Fitting a helical minibinder to a DUF4145 protein

The binder covers a mostly helical surface of a bacterial DUF4145 domain-containing protein, where aromatic and aliphatic side chains lie among charged and polar ones. All structures here are computed, and the effect of each change is judged from a prediction rather than a measurement.

Target sequence: MEIAMDDKFILKVFDEIGLVKDNNRLLIIVSHSFVEMMVKVLVEVHTECRLKNHHNRLEKLKSEKIIDEFQFDIYNWFRELRNEAVHSPLFELTADKYELLDGKVDGKNLQPDYFHRFSISLISELWNKHLDVFLPRFHKALCV

Starting binder, 79 residues: MERRSKEELLELIREYTALLVRAAVEDPEKHRAAAAVVEALQVEVYRDYPEDREEAKQAFREAFAKHGHLNYREVFGNH

A model of the two together, with the target as the first chain:
Amino acid sequence: MEIAMDDKFILKVFDEIGLVKDNNRLLIIVSHSFVEMMVKVLVEVHTECRLKNHHNRLEKLKSEKIIDEFQFDIYNWFRELRNEAVHSPLFELTADKYELLDGKVDGKNLQPDYFHRFSISLISELWNKHLDVFLPRFHKALCV
Amino acid sequence: MERRSKEELLELIREYTALLVRAAVEDPEKHRAAAAVVEALQVEVYRDYPEDREEAKQAFREAFAKHGHLNYREVFGNH
């Protein structure tokens, strides 16, 4: 009998992020991979463009006003953070990593547990805002 | 055995979805357990009320959206 819950993708995303929550480098890499996947789908559906570069995808979503300037700044910061994490095996999520966001963020609130919460919150907002785009594209992976 | 009413099942789906969203950040094991409960409840609706399966999906989606307000914008948009 086929599994009938069409929304299992987002629950699996949360589960996978939870598996790496205690390792900031892996948490950044894993959670960003889900963001890249979702952003790619949004660009392709809303603009019919097949851009290969995540930065170009974010700029396209901003120029088309699908995401606002604040979303772009946060998503772009996350992209830069992930690039550092991938290329630096000794990567540490230190307070100075947040200075790109103009220094308004309290470093104490940005400890590892907050980054897990941040990842879940960012992905959840994107999913809920664009459910009509994501459901047709992702439920097939779970219906097999 | 006595089957549970559709309304009872839908309310349980909403309650356990709220739980799984809250647990996603704080307690991954509790999140996983609650997700399994929600899936089982949806299967029970599909089995016992097959014409109403979309209501089970909608109950989850509405509760997920309502309680998925882990607001990164407050963290990064501070005063």

Each round changes the incumbent, meaning the best binder so far.

Problem 1. What do E39M and Y46M in helix 2 do alongside A65T and Y72K in helix 3?

Solution. The variant comes out far behind in the prediction, with no reliable placement. It gives up E39's salt bridge to target K8 and the Y72 ring that lies against target F70, I74 and F118. Either loss could matter.

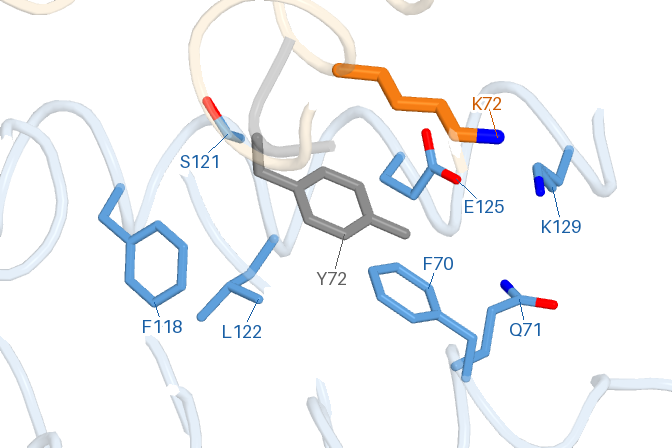
Y72K near target F70, F118 and E125, with the old side chain gray, the new one orange and target residues blue. Here and below, any dashes link polar atoms that lie close in one sampled model; the text goes by what most predictions agree on, which may be fewer bonds.

Problem 2. How does helix 3 take R61Y, N71T, Y72L and F76W?

Solution. The set is computed to be unfavorable, and its position is uncertain. Tyrosine cannot replace R61's salt bridges to target D6 and D7, and tryptophan may crowd the site F76 fills beside target I74 and F118.

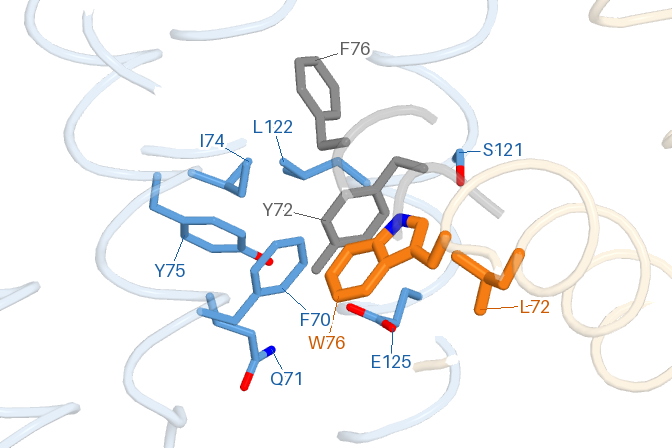
F76W and Y72L, overlaid on the earlier pose, near target F70, I74 and L122.

Problem 3. What follows from K30E in helix 2 and G68A in helix 3?

Solution. The pair comes out far ahead in the prediction and is carried forward. Position 30 has no lasting target contact either way. Position 68 trades a backbone hydrogen bond to target S124 for glancing contacts, while binder H69 and E74 gain hydrogen bonds to target E125 and N109, respectively. Alanine may steady the helix, but neither change is tested alone.

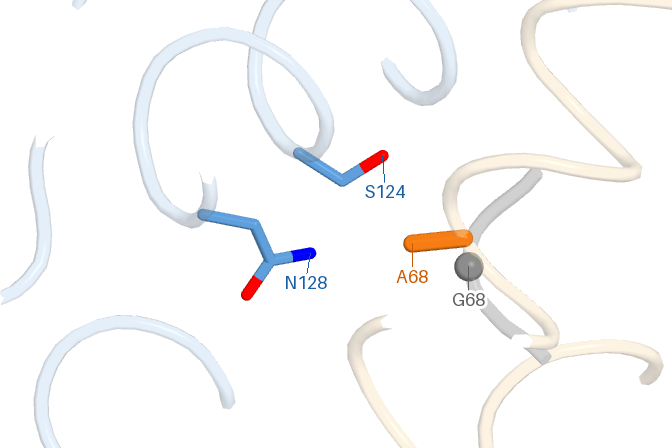
G68A beside target S124 and N128.

Problem 4. What if A68G restores the glycine, together with H69R?

Solution. This is predicted to destabilize the complex greatly. H69's hydrogen bond to target E125 is given up and glycine may loosen the helix, though no trustworthy structure shows how the new residues sit.

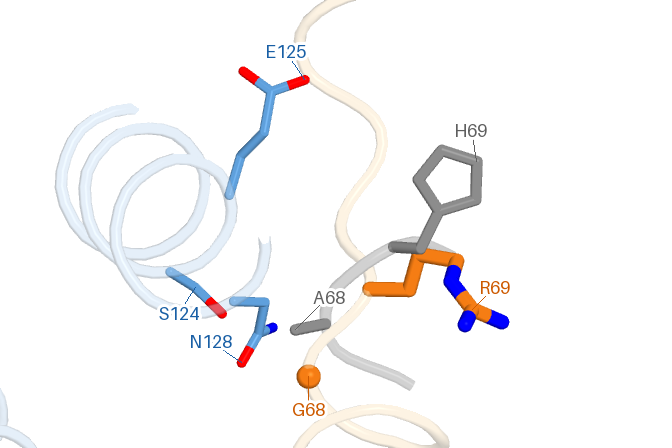
A68G and H69R near target S124, E125 and N128.

Problem 5. How do E39K, F60M, R61N and F76L fare?

Solution. They fall far behind in the prediction, without settled docking. The salt bridges from E39 to target K8 and from R61 to target D6 and D7 become impossible, and leucine offers target F70 and F118 less surface than F76 does.

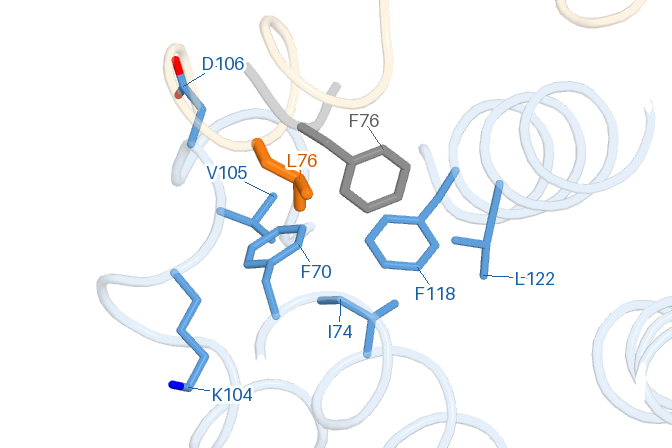
F76L, overlaid on the earlier pose, among target F70, I74 and F118.

Problem 6. What comes of K57R, F64M, Y72R and F76M?

Solution. The combination is computed to be strongly unfavorable, and its geometry is unclear. Helix 3 loses three aromatic rings, including F64 against target I10 and F14. Flexible replacements may pack less snugly.

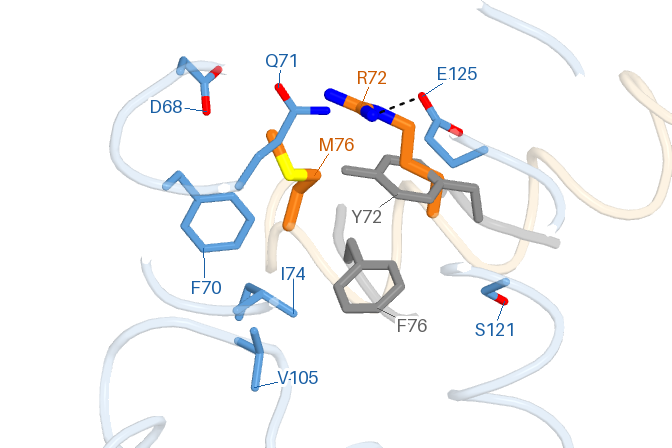
F76M and Y72R near target F70, I74 and E125.

Problem 7. Do L20M, V25L, N71S and V75I make a difference?

Solution. They put the design far behind in the prediction, with no dependable pose. In the incumbent, L20 meets target L11, while V25 and V75 both meet target R117. Larger side chains may fit poorly, but the contacts do not identify a cause.

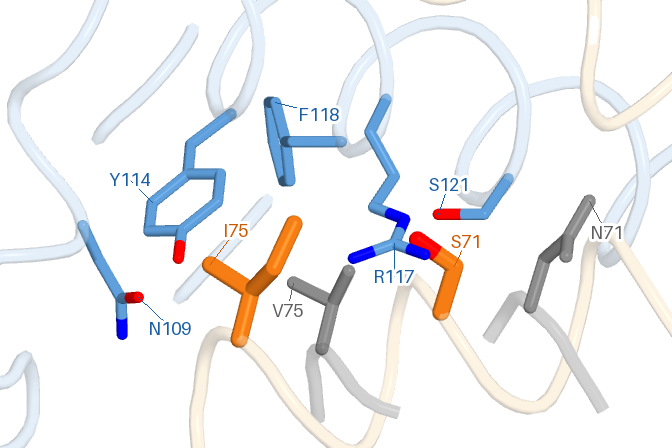
V75I and N71S near target N109, R117 and S121.

Problem 8. How does helix 3 respond to F64V, N71A, E74M and F76V?

Solution. The changes are predicted to destabilize the complex severely, leaving its arrangement in doubt. Valine probably cannot fill the hydrophobic sites of F64, by target F14, or F76, by target F118, and its branching suits helices poorly.

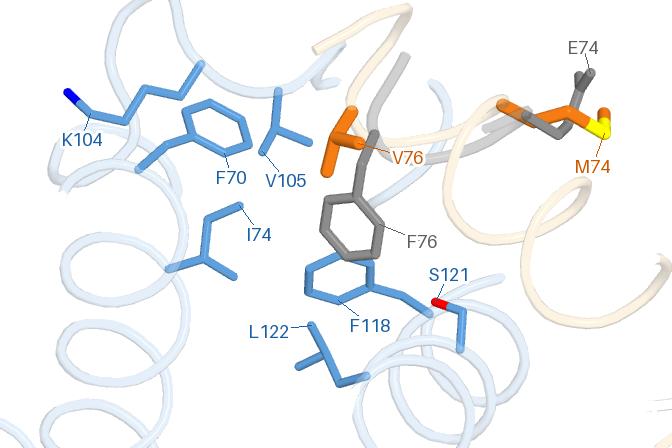
F76V and E74M near target F70, V105 and F118.

Problem 9. What is the effect of K57M with Y72N?

Solution. The pair comes out behind in the prediction. Methionine loses K57's salt bridge to target D6, and binder E39 loses its bridge to target K8. N72 forms hydrogen bonds to target S121, S124 and E125, apparently too little compensation.

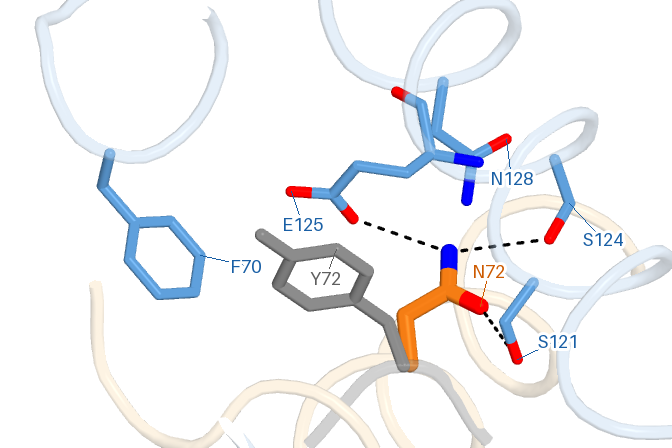
Y72N beside target S121, S124 and E125.

Problem 10. Where do L20I, E39N, K57W and F76R leave the design?

Solution. It lands far behind in the prediction and cannot be placed reliably. The charged partners of target K8 and D6 disappear, and arginine brings a charge to F76's oily site, where burial is probably costly.

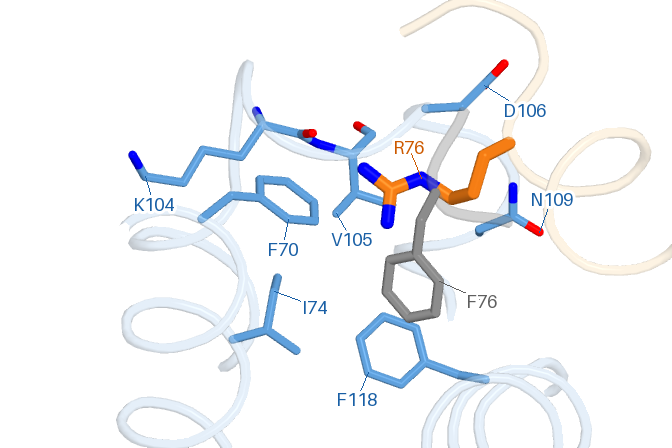
F76R, overlaid on the earlier pose, among target F70, V105 and F118.

Problem 11. What about F64K, with H79R at the binder's tail?

Solution. These are computed to be highly unfavorable, with no clear pose. F64 rests on target I10 and F14, which offer lysine no countercharge. That is a likelier cause than replacing H79 beside target F70.

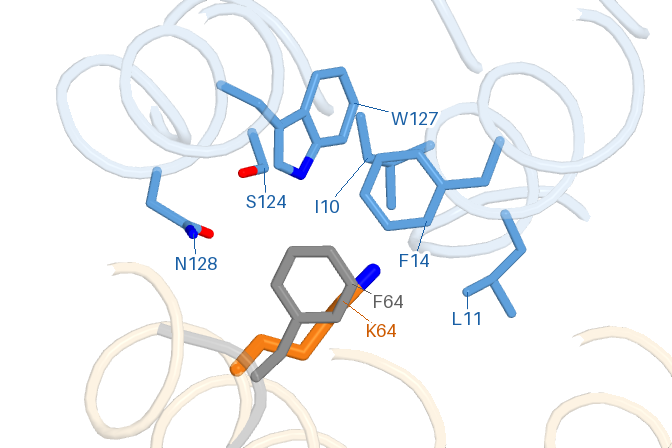
F64K, overlaid on the earlier pose, near target I10, F14 and N128.

Problem 12. How do E39K and E74F compare with the incumbent?

Solution. They come out far behind in the prediction. F74 keeps the backbone hydrogen bond to target N109 and adds packing against target N109 and R117, but K39 loses the salt bridge to target K8. Removing two acids near basic target residues may be the cost.

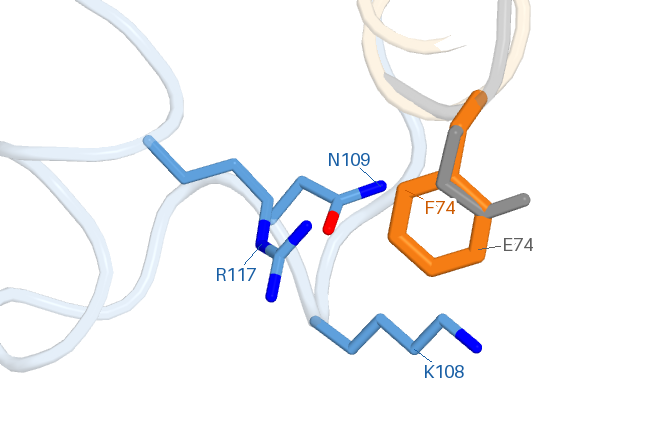
E74F beside target K108, N109 and R117.

Problem 13. What happens with R32H, F60N, H69D and Y72S?

Solution. The set is predicted to destabilize the complex sharply, and no firm placement emerges. R32's salt bridge to target D15 and F60's ring against target D7 are removed, while D69 may repel target E125.

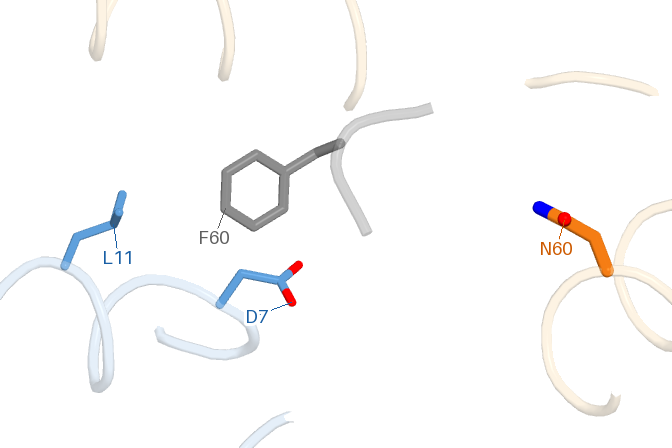
F60N, overlaid on the earlier pose, near target D7 and L11.

Problem 14. What do A68G and H69R do when joined by L70E and H79R?

Solution. Together they are predicted to stabilize the complex, and the variant becomes the incumbent. R69 forms a salt bridge to target E125 in place of histidine's hydrogen bond, and G68 only grazes the target. R79 lies against target F70 as H79 does, and position 70 still lacks a steady contact. The contrast with round 4 points to L70E, H79R or both, though their contacts do not explain why.

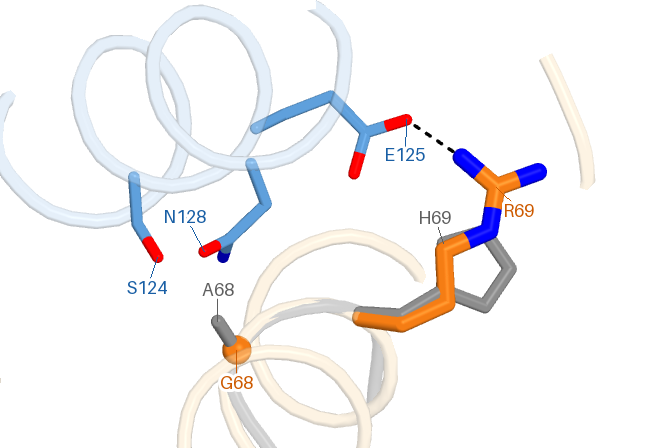
H69R and A68G near target S124, E125 and N128.

Problem 15. How do V75M and R79N affect the design?

Solution. It comes out about level in the prediction, so the incumbent stays. M75 preserves valine's contacts with target N109, R117 and F118, and N79 still meets target F70, suggesting some latitude at both positions.

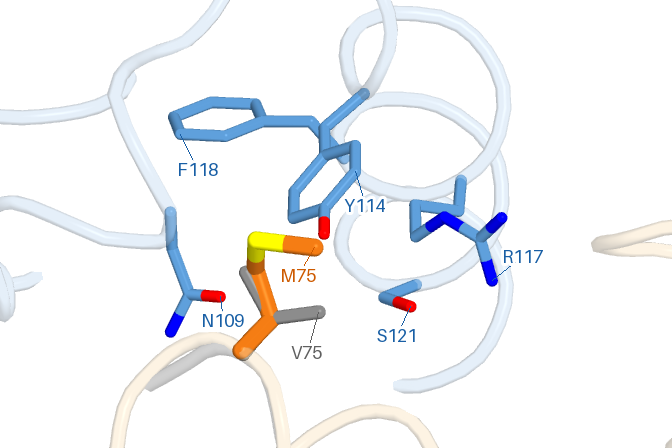
V75M among target N109, R117 and F118.

Problem 16. What results from E39Q, F60Y, F64Y and R79K?

Solution. The variant is computed to be very unfavorable. Y60 adds a hydrogen bond to target D7, but binder R61 loses its salt bridge there. Y64 keeps target N128 while losing target I10, F14 and W127, perhaps because a hydroxyl suits that hydrophobic patch poorly.

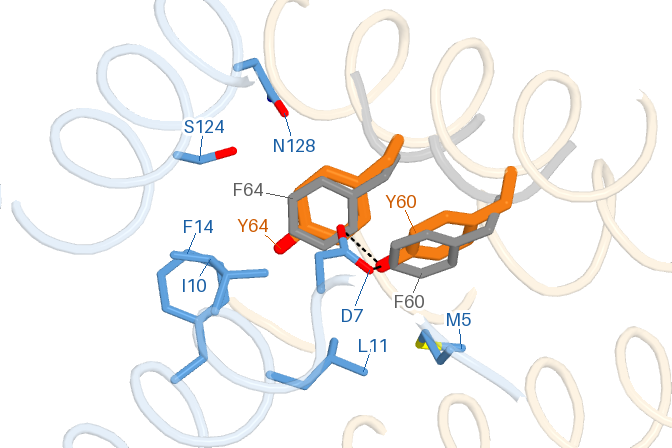
F64Y and F60Y near target D7, I10 and F14.

Problem 17. How do H31I and R32Q in helix 2 combine with F60I and A65L in helix 3?

Solution. They come out behind in the prediction. I31, I60 and L65 maintain packing on target F14, M5 and N128, respectively. However, Q32 merely brushes target D15, and binder K57 parts from target D6. New packing elsewhere apparently does not repay these lost salt bridges.

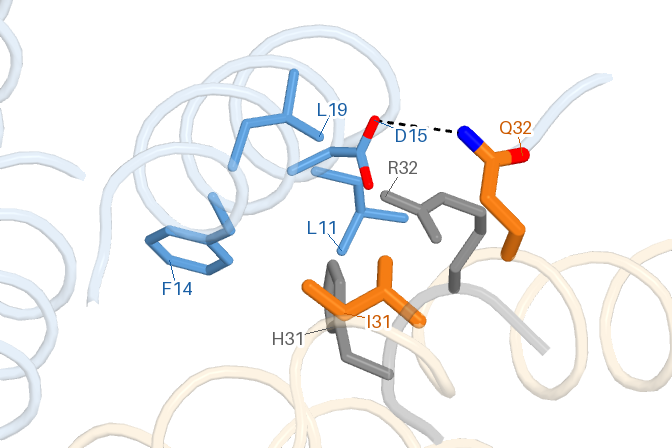
H31I and R32Q near target F14 and D15.

Problem 18. What do Y46W and V75Y bring?

Solution. They are computed to be unfavorable. W46 keeps target I3 and also reaches target E2. Y75 retains valine's packing, but its backbone hydrogen bond moves from target N109 to D106. The contacts offer no clear explanation.

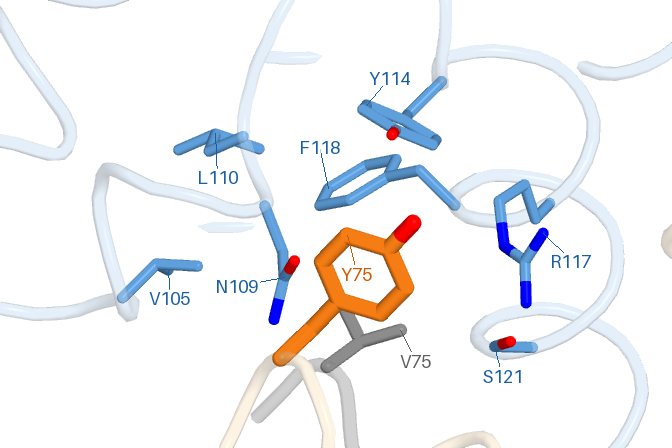
V75Y among target N109, R117 and F118.

The best design overall comes from round 14 and is far ahead of the start in the prediction. It carries K30E, H69R, L70E and H79R, with position 68 back to glycine.

Final binder: MERRSKEELLELIREYTALLVRAAVEDPEEHRAAAAVVEALQVEVYRDYPEDREEAKQAFREAFAKHGRENYREVFGNR

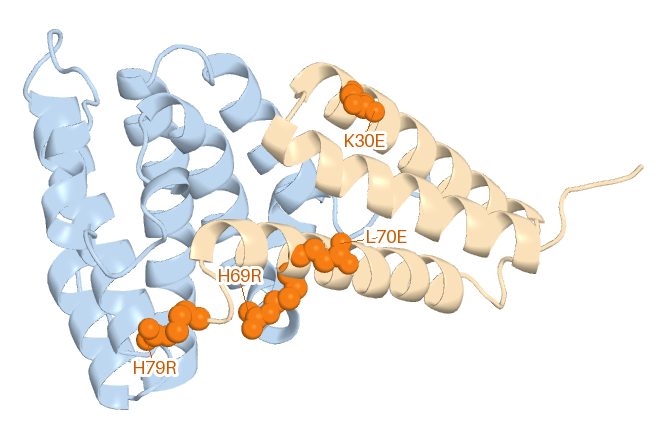
The final complex, with the target pale blue, the binder pale orange and side chains that differ from the start as orange spheres.

The predictions favor a binder with two phenylalanine anchors on helix 3: F64 against target I10, F14 and W127, and F76 against target F70, I74, V105, F118 and L122. Every variant replacing either falls behind, although always with other changes present. Compact hydrophobic side chains support them, with L20 on target L11, A24 on target F14, and V25 and V75 by target R117. Methionine also appears tolerated at binder position 75.

Around this core, the predictions favor basic side chains facing the target's acids: R32 for target D15, K57 and R61 for the target's D6 and D7 patch, and R69, when accompanied by binder E70 and R79, for target E125. They argue against shrinking the anchors or making them polar, against lysine at binder position 39 near target K8, and against trading salt bridges for extra packing or hydrogen bonds.